# Design review: a minibinder for a peptidase inhibitor family I36 protein

The target was an Actinomycetes protein of peptidase inhibitor family I36, possibly a single domain of it: MWRRAATAAATLALLATGVTLSPVASAAEACPARQLCLYSSTGFRSMKFQTAKKNTCWSLARYGLVNKVYSYRNNLSVYARFYDKNGRNVWNIRNGGSSGDSSSFSGEAEVCTRHR

The starting binder had 71 residues: QGRTLEELFRRMEERSLVNIRENFERALRQGKGRAFVEHARASLPEDVPAALQERFLRLLEERVRRAEAAA

Predicted starting complex, target first:
């Protein structure tokens, strides 16, 4: 008397047919510990710059971020300080600071990771 | 000495927060006053005295409340 062995094929068919088309949605991009992350979109999307370096400055033009830092996370232990094209400080991020919408502050052309 | 919101905007602009008044007024027109205050709380320069920062943020919040009540 033989046993019926039909169960394994049905399980495989369910796995093969269970995939549906899902839209790809942009999601917030994580910022690693002890890094500064700058995003060109609100909601922590479109990360264009990240660094773990302190006491260093970068031109934002290299990253397409001139007047376009629209969200940020600063996981560094120092401030991120933004300067305009003339070297004037225009706004800052405290260590540990984050914002999902920084589009209301502008003028940034350079960022420096330093306490002063 | 009284510290009006207008005087505090001027003092913040002297400390290199260029266009902060214009940026705030635009944020109010766009219904983004709450987001502006949240961002300012995280972003004001460290060399601004703490008492001045707290008064500025409080006056911004009051202005946002008035704008919301008028909507």
């Amino acid at each position: 008397m033989w046993r019926r062995a039909a169960t394994a094929a049905a399980t495989l068919a369910l796995l093969a047919t269970g995939v549906t088309l899902s839209p790809v949605a942009s999601a917030a991009e994580a910022c690693p510990a002890r890094q500064l992350c700058l995003y060109s979109s609100t909601g922590f999307r479109s990360m264009k710059f990240q660094t773990a370096k302190k006491n260093t400055c970068w031109s934002l033009a290299r990253y397409g971020l001139v007047n376009k830092v629209y969200s940020y996370r600063n996981n560094l232990s120092v401030y991120a300080r933004f300067y305009d094209k003339n070297g004037r400080n225009v706004w800052n991020i405290r260590n540990g600071g984050s914002s999902g919408d920084s589009s209301s502050f502008s003028g940034e052309a350079e960022v420096c990771t330093r306490h002063r | 000495q009284g510290r009006t919101l207008e005087e505090l905007f001027r003092r913040m602009e002297e400390r290199s927060l260029v266009n902060i008044r214009e940026n705030f007024e635009r944020a109010l027109r766009q219904g983004k006053g709450r987001a502006f205050v949240e961002h300012a709380r995280a972003s004001l320069p460290e060399d601004v005295p703490a008492a001045l920062q707290e008064r500025f943020l409080r006056l911004l919040e009051e202005r946002v409340r008035r704008a919301e009540a008028a909507a």

The site included target strand residues Y72, R81, V90–I93 and G97–S99, and loop residues Y79, N89, R94, G100–S106 and H115. All structures and outcomes here were computed, and none was confirmed by experiment. The starting binder, the first working design, had no reliably modelled binding position.

## 1. R to Q at position 26

Consider R to Q at position 26, in helix 2: predicted affinity was essentially unchanged. With or without the positive charge, the binder could not be placed with confidence. The edit was dropped.

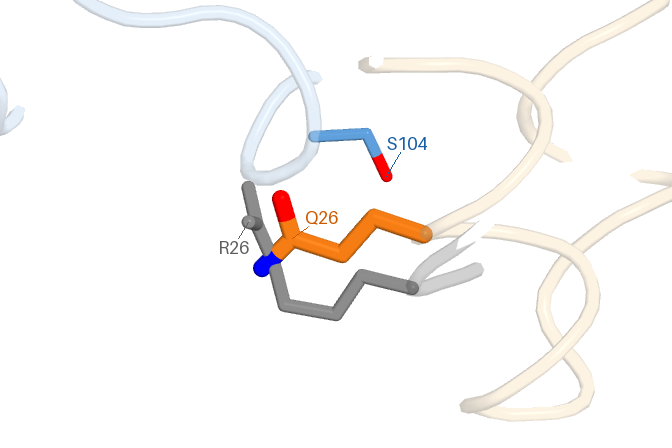
R to Q at position 26 near target S104, with the old side chain gray, the new one orange and target residues blue. These views use one predicted model apiece and draw its polar contacts as dashes; the text goes by what most predictions agree on, which may be fewer bonds.

## 2. E to A at position 46

With E to A at loop position 46, the modelled complex was about as stable as before. The alanine touched target Y79 and hydrogen-bonded to it through the backbone, but this brought no advantage, and E46 stayed.

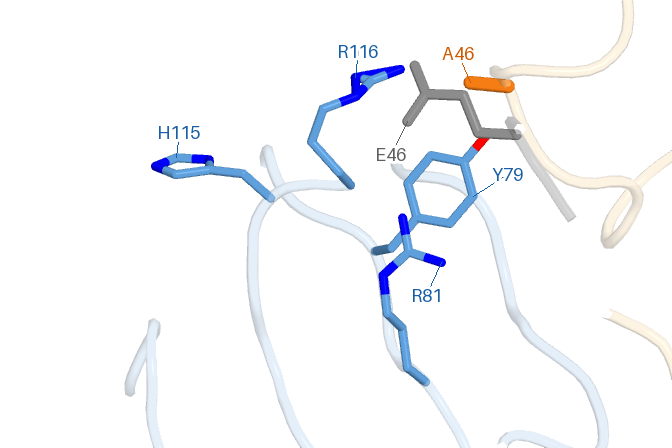
E to A at position 46, with target Y79, R81, H115 and R116.

## 3. A to L at position 40

Following A to L at position 40, in helix 3, predicted binding was about as strong as before. The larger hydrophobic side chain left the binder's placement unresolved and was not kept.

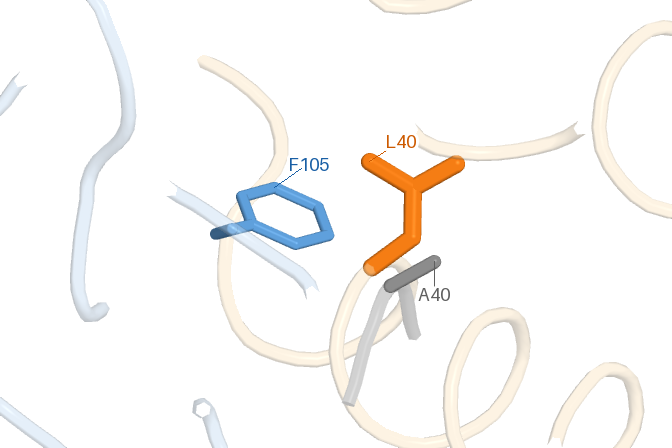
A to L at position 40, with target F105.

## 4. N to W at position 23

Consider N to W at position 23, in helix 2: predicted affinity rose. The previously unplaced binder now laid its tryptophan against target S104, F105 and S106, with a hydrogen bond to S106. The broad ring probably anchored it on this loop in a way that a small amide could not. This became the working design.

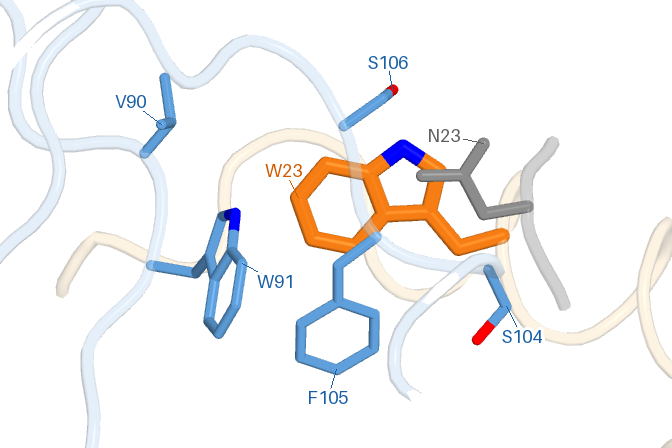
N to W at position 23, with target W91 and S104–S106.

## 5. R to E at position 41, S to F at position 43, L to E at position 44

With R to E at position 41, S to F at position 43 and L to E at position 44, the modelled complex was far less stable. In helix 3, binder S43 had contacted target F105, while R41 and the following loop's L44 had grazed target R94. The variant had no dependable placement. Crowding or the added negative charge could have been responsible, but the edits were not separated. All were dropped.

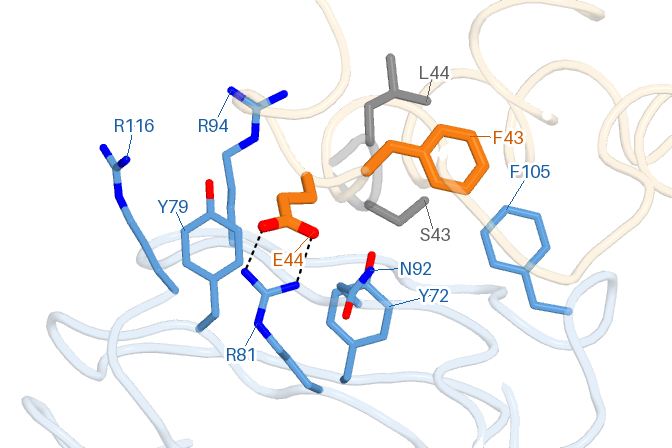
S to F at position 43 and L to E at position 44, with target residues including N92, R94 and F105.

## 6. A to I at position 40

Following A to I at position 40, predicted binding was weaker. Isoleucine met target F105 more fully than alanine had, and binder S43 gained a hydrogen bond to the target's N92 backbone. However, binder I20 left F105, and binder H39 and Q53 lost hydrogen bonds to target Y72 and R94. The extra bulk may have shifted the docked helix, so alanine stayed.

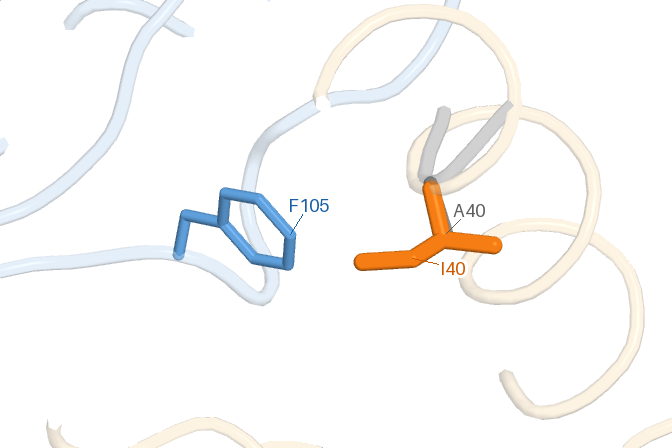
A to I at position 40, with target F105.

## 7. W to Y at position 23

Consider W to Y at position 23: predicted affinity fell. Tyrosine still lay against target S104 and F105 and hydrogen-bonded to the S106 backbone, but no longer packed against S106. Binder F36 lost target S104, and binder H39 lost target S99 and its hydrogen bond to Y72. The hydroxyl-bearing ring may have seated the binder differently. Tryptophan was retained.

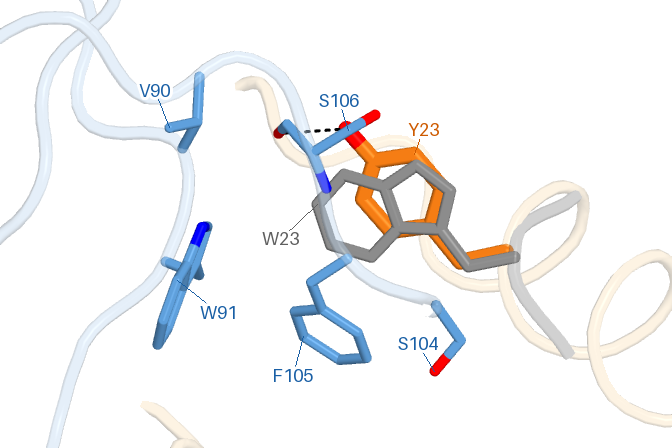
W to Y at position 23, with target W91 and S104–S106.

## 8. K to R at position 32

With K to R at position 32, in helix 3, modelled stability hardly changed. Both cations formed a salt bridge with target D101. Arginine added a hydrogen bond to target S103, while binder H39 lost its backbone bond to target Y72. Either positive side chain seemed adequate, and lysine stayed.

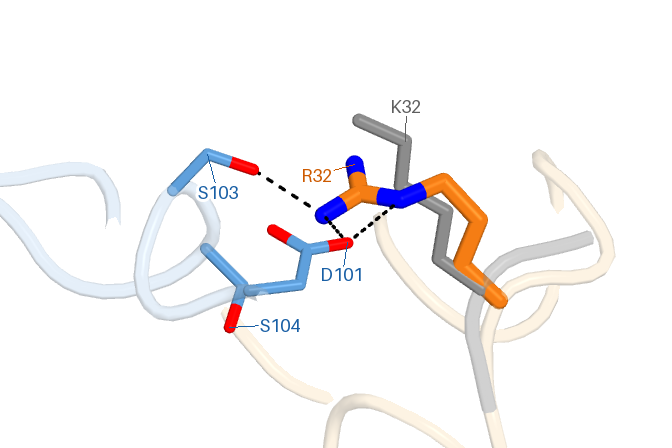
K to R at position 32, with target D101, S103 and S104.

## 9. W to F at position 23

Following W to F at position 23, predicted binding was about as strong. Phenylalanine covered target S104–S106 as tryptophan had, without the hydrogen bond. Binder R26 bonded to S106 instead and S43 to the target's N92 backbone, while binder V18 and H39 lost links to target R88 and Y72. Ring coverage appeared to matter more than the ring's own hydrogen bond. The working design kept W23.

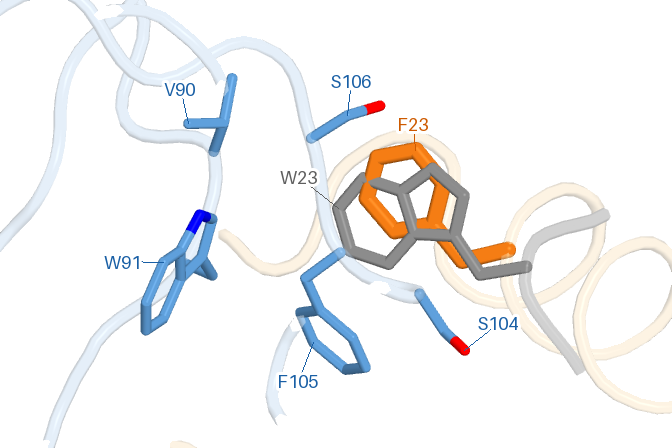
W to F at position 23, with target W91 and S104–S106.

## 10. W to L at position 23

Consider W to L at position 23: predicted affinity dropped sharply. The binder lost its defined position, along with the tryptophan's grip on target S104–S106. Leucine is hydrophobic but branched, so this loop probably called for a flat aromatic face. The edit was discarded.

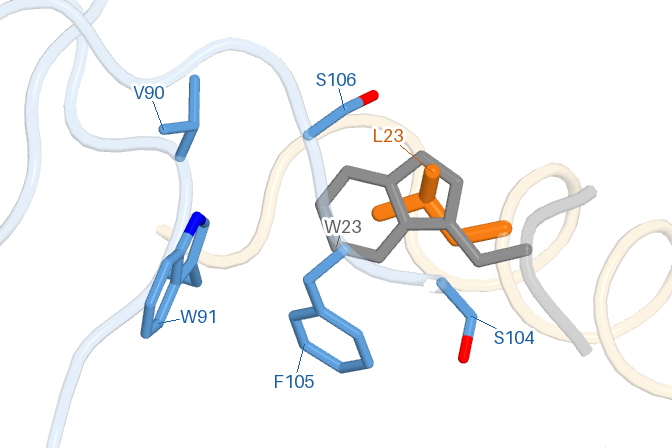
W to L at position 23, with target W91 and S104–S106.

## 11. L to F at position 44

With L to F at loop position 44, the modelled complex was about equally stable. Leucine had skimmed target R94. Phenylalanine also reached target Y79 and N92, just as lightly, and binder E46 gained contact with target H115. The ring probably buried too little surface to matter, and it was not kept.

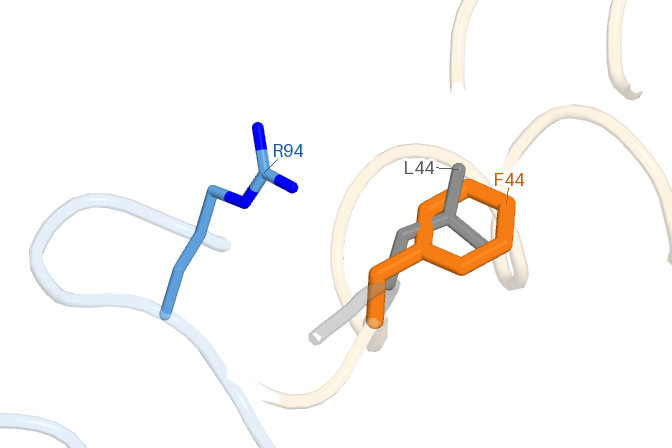
L to F at position 44, with target R94.

## 12. A to H at position 35

Following A to H at position 35, in helix 3, predicted binding weakened. Both residues rested against target D101, but with histidine, binder V18 left target R88, and binder W23 and H39 lost hydrogen bonds to target S106 and Y72. The ring may have been too large for this close approach. Alanine remained.

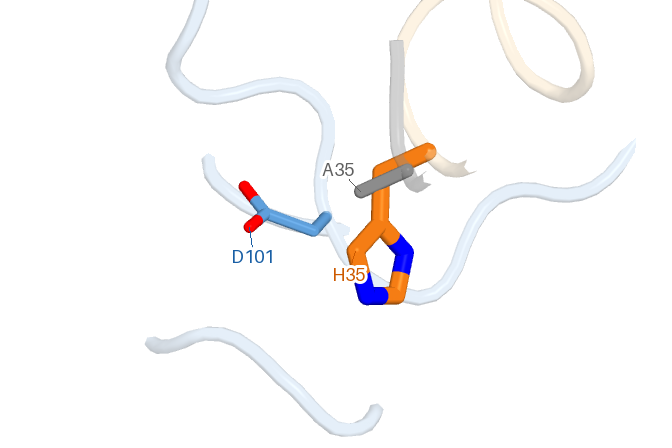
A to H at position 35, with target D101.

## 13. L to E at position 17, F to Y at position 36, P to A at position 45

Consider L to E at position 17, F to Y at position 36 and P to A at position 45: predicted affinity was much lower. Binder loop residue L17 had lain against target W91, and F36 in helix 3 against target S104 and F105; loop residue P45 had made no consistent contact. The variant could not be reliably docked. Polar groups at two hydrophobic contacts were a plausible cause, as was a looser loop without proline. None of the edits was tested alone or kept.

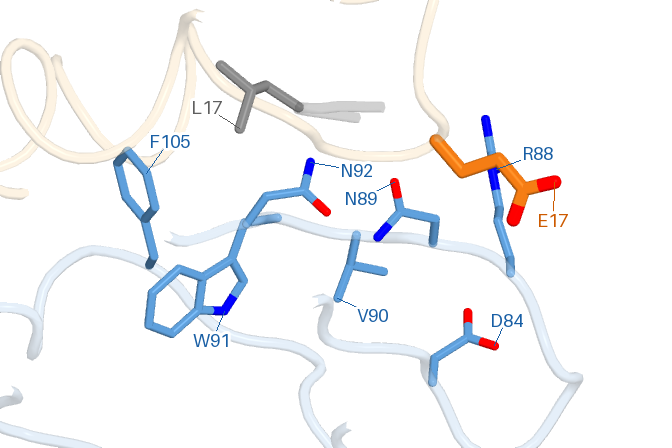
L to E at position 17, overlaid on the earlier design's pose, with target residues including R88, N89 and W91.

## 14. E to W at position 46

With E to W at position 46, the modelled complex was more stable. Glutamate had contacted target Y79 and formed a salt bridge with target R81. Tryptophan gave up the bridge, stayed against Y79 and hydrogen-bonded to it through the backbone. Alanine had made the same contacts without benefit, albeit before W23 was present, so they did not fully explain the gain. This became the working design.

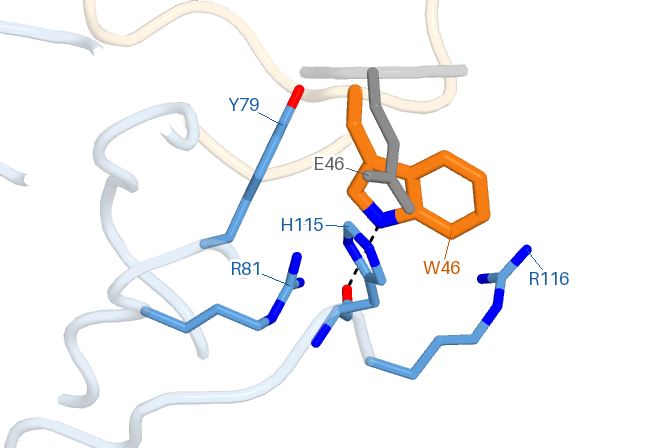
E to W at position 46, with target Y79, R81, H115 and R116.

## 15. H to V at position 39, A to D at position 42, W to E at position 46

Following H to V at position 39, A to D at position 42 and W to E at position 46, predicted binding was much stronger. In helix 3, valine kept histidine's contacts with target Y72, W91, S102 and F105, but lost S99 and the hydrogen bond to Y72. Binder E38 now touched and hydrogen-bonded to S99.

Alanine 42 had touched target Y72 and G97 and shared a backbone hydrogen bond with target R94. Aspartate kept these and nestled against target I93 and R94, adding a salt bridge to R94 and hydrogen bonds to Y72 and the S98 backbone. Glutamate 46 restored the bridge to target R81. Binder W23 also reached target W91, while binder F36 left target S104.

The carboxylate network was a plausible contributor, but no single edit could be credited. All three entered the working design.

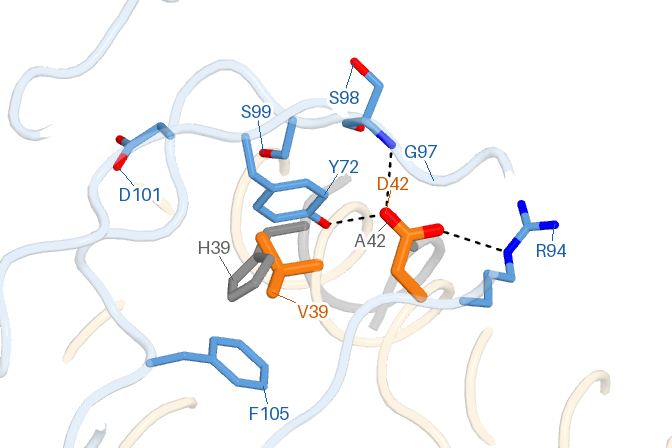
H to V at position 39 and A to D at position 42, with target residues including Y72, R94, S98 and F105.

## 16. D to L at position 42

Consider D to L at position 42: predicted affinity fell. Leucine kept contact with target Y72, R94 and G97 and the backbone bond to R94, but lost I93, the salt bridge and the hydrogen bonds to Y72 and S98. Binder E38 and E46 also parted from target S99 and Y79. The loss suggested that the carboxylate's polar bonds mattered beyond simply filling space. Aspartate stayed.

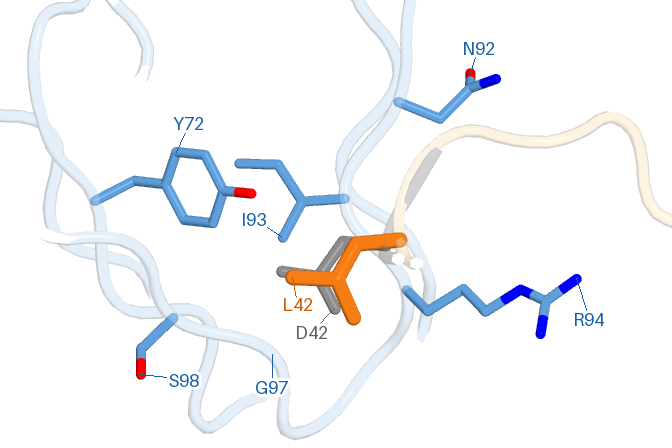
D to L at position 42, with target residues including Y72, I93, R94 and S98.

## The best design

Design 15 was the best overall, with a confidently modelled interface and far stronger predicted binding than the start. It differed from the start by N to W at position 23, H to V at position 39 and A to D at position 42.

Its sequence was: QGRTLEELFRRMEERSLVNIREWFERALRQGKGRAFVEVARDSLPEDVPAALQERFLRLLEERVRRAEAAA

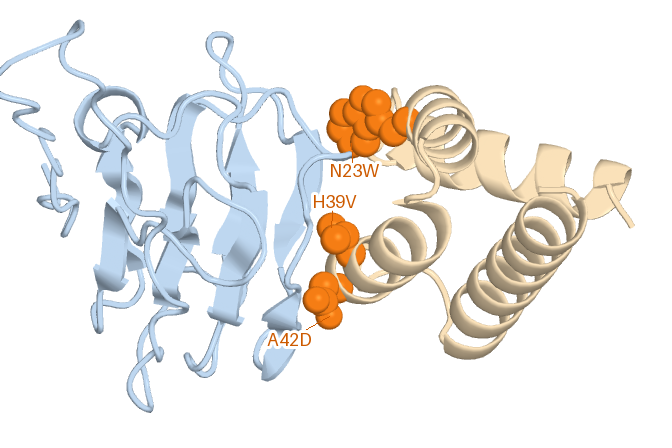
The final complex, with the target pale blue, the binder pale orange and side chains that differ from the start as orange spheres.

## What the target wanted

The predictions favored an aromatic anchor at binder position 23, against target F105 and S106: tryptophan or phenylalanine rather than tyrosine, and especially not leucine. They also favored aspartate over leucine at position 42, where target R94, Y72 and the S98 backbone offered polar partners.

Binder L17, F36 and V39 covered the target's W91 and F105 patch with hydrophobic side chains, though none was tested alone. Polar links came from binder S16, K32, E38 and S43 to target N89, S103, S99 and N92, respectively. Position 32 accepted lysine or arginine. Position 46, beside target Y79 and R81, remained open: tryptophan beat glutamate as a single edit, yet the best design carried glutamate.

The predictions favored keeping alanine at positions 35 and 40, where histidine and isoleucine, respectively, were costly in the docked binder. They also argued against the combined edits tried at positions 41, 43 and 44 and at positions 17, 36 and 45.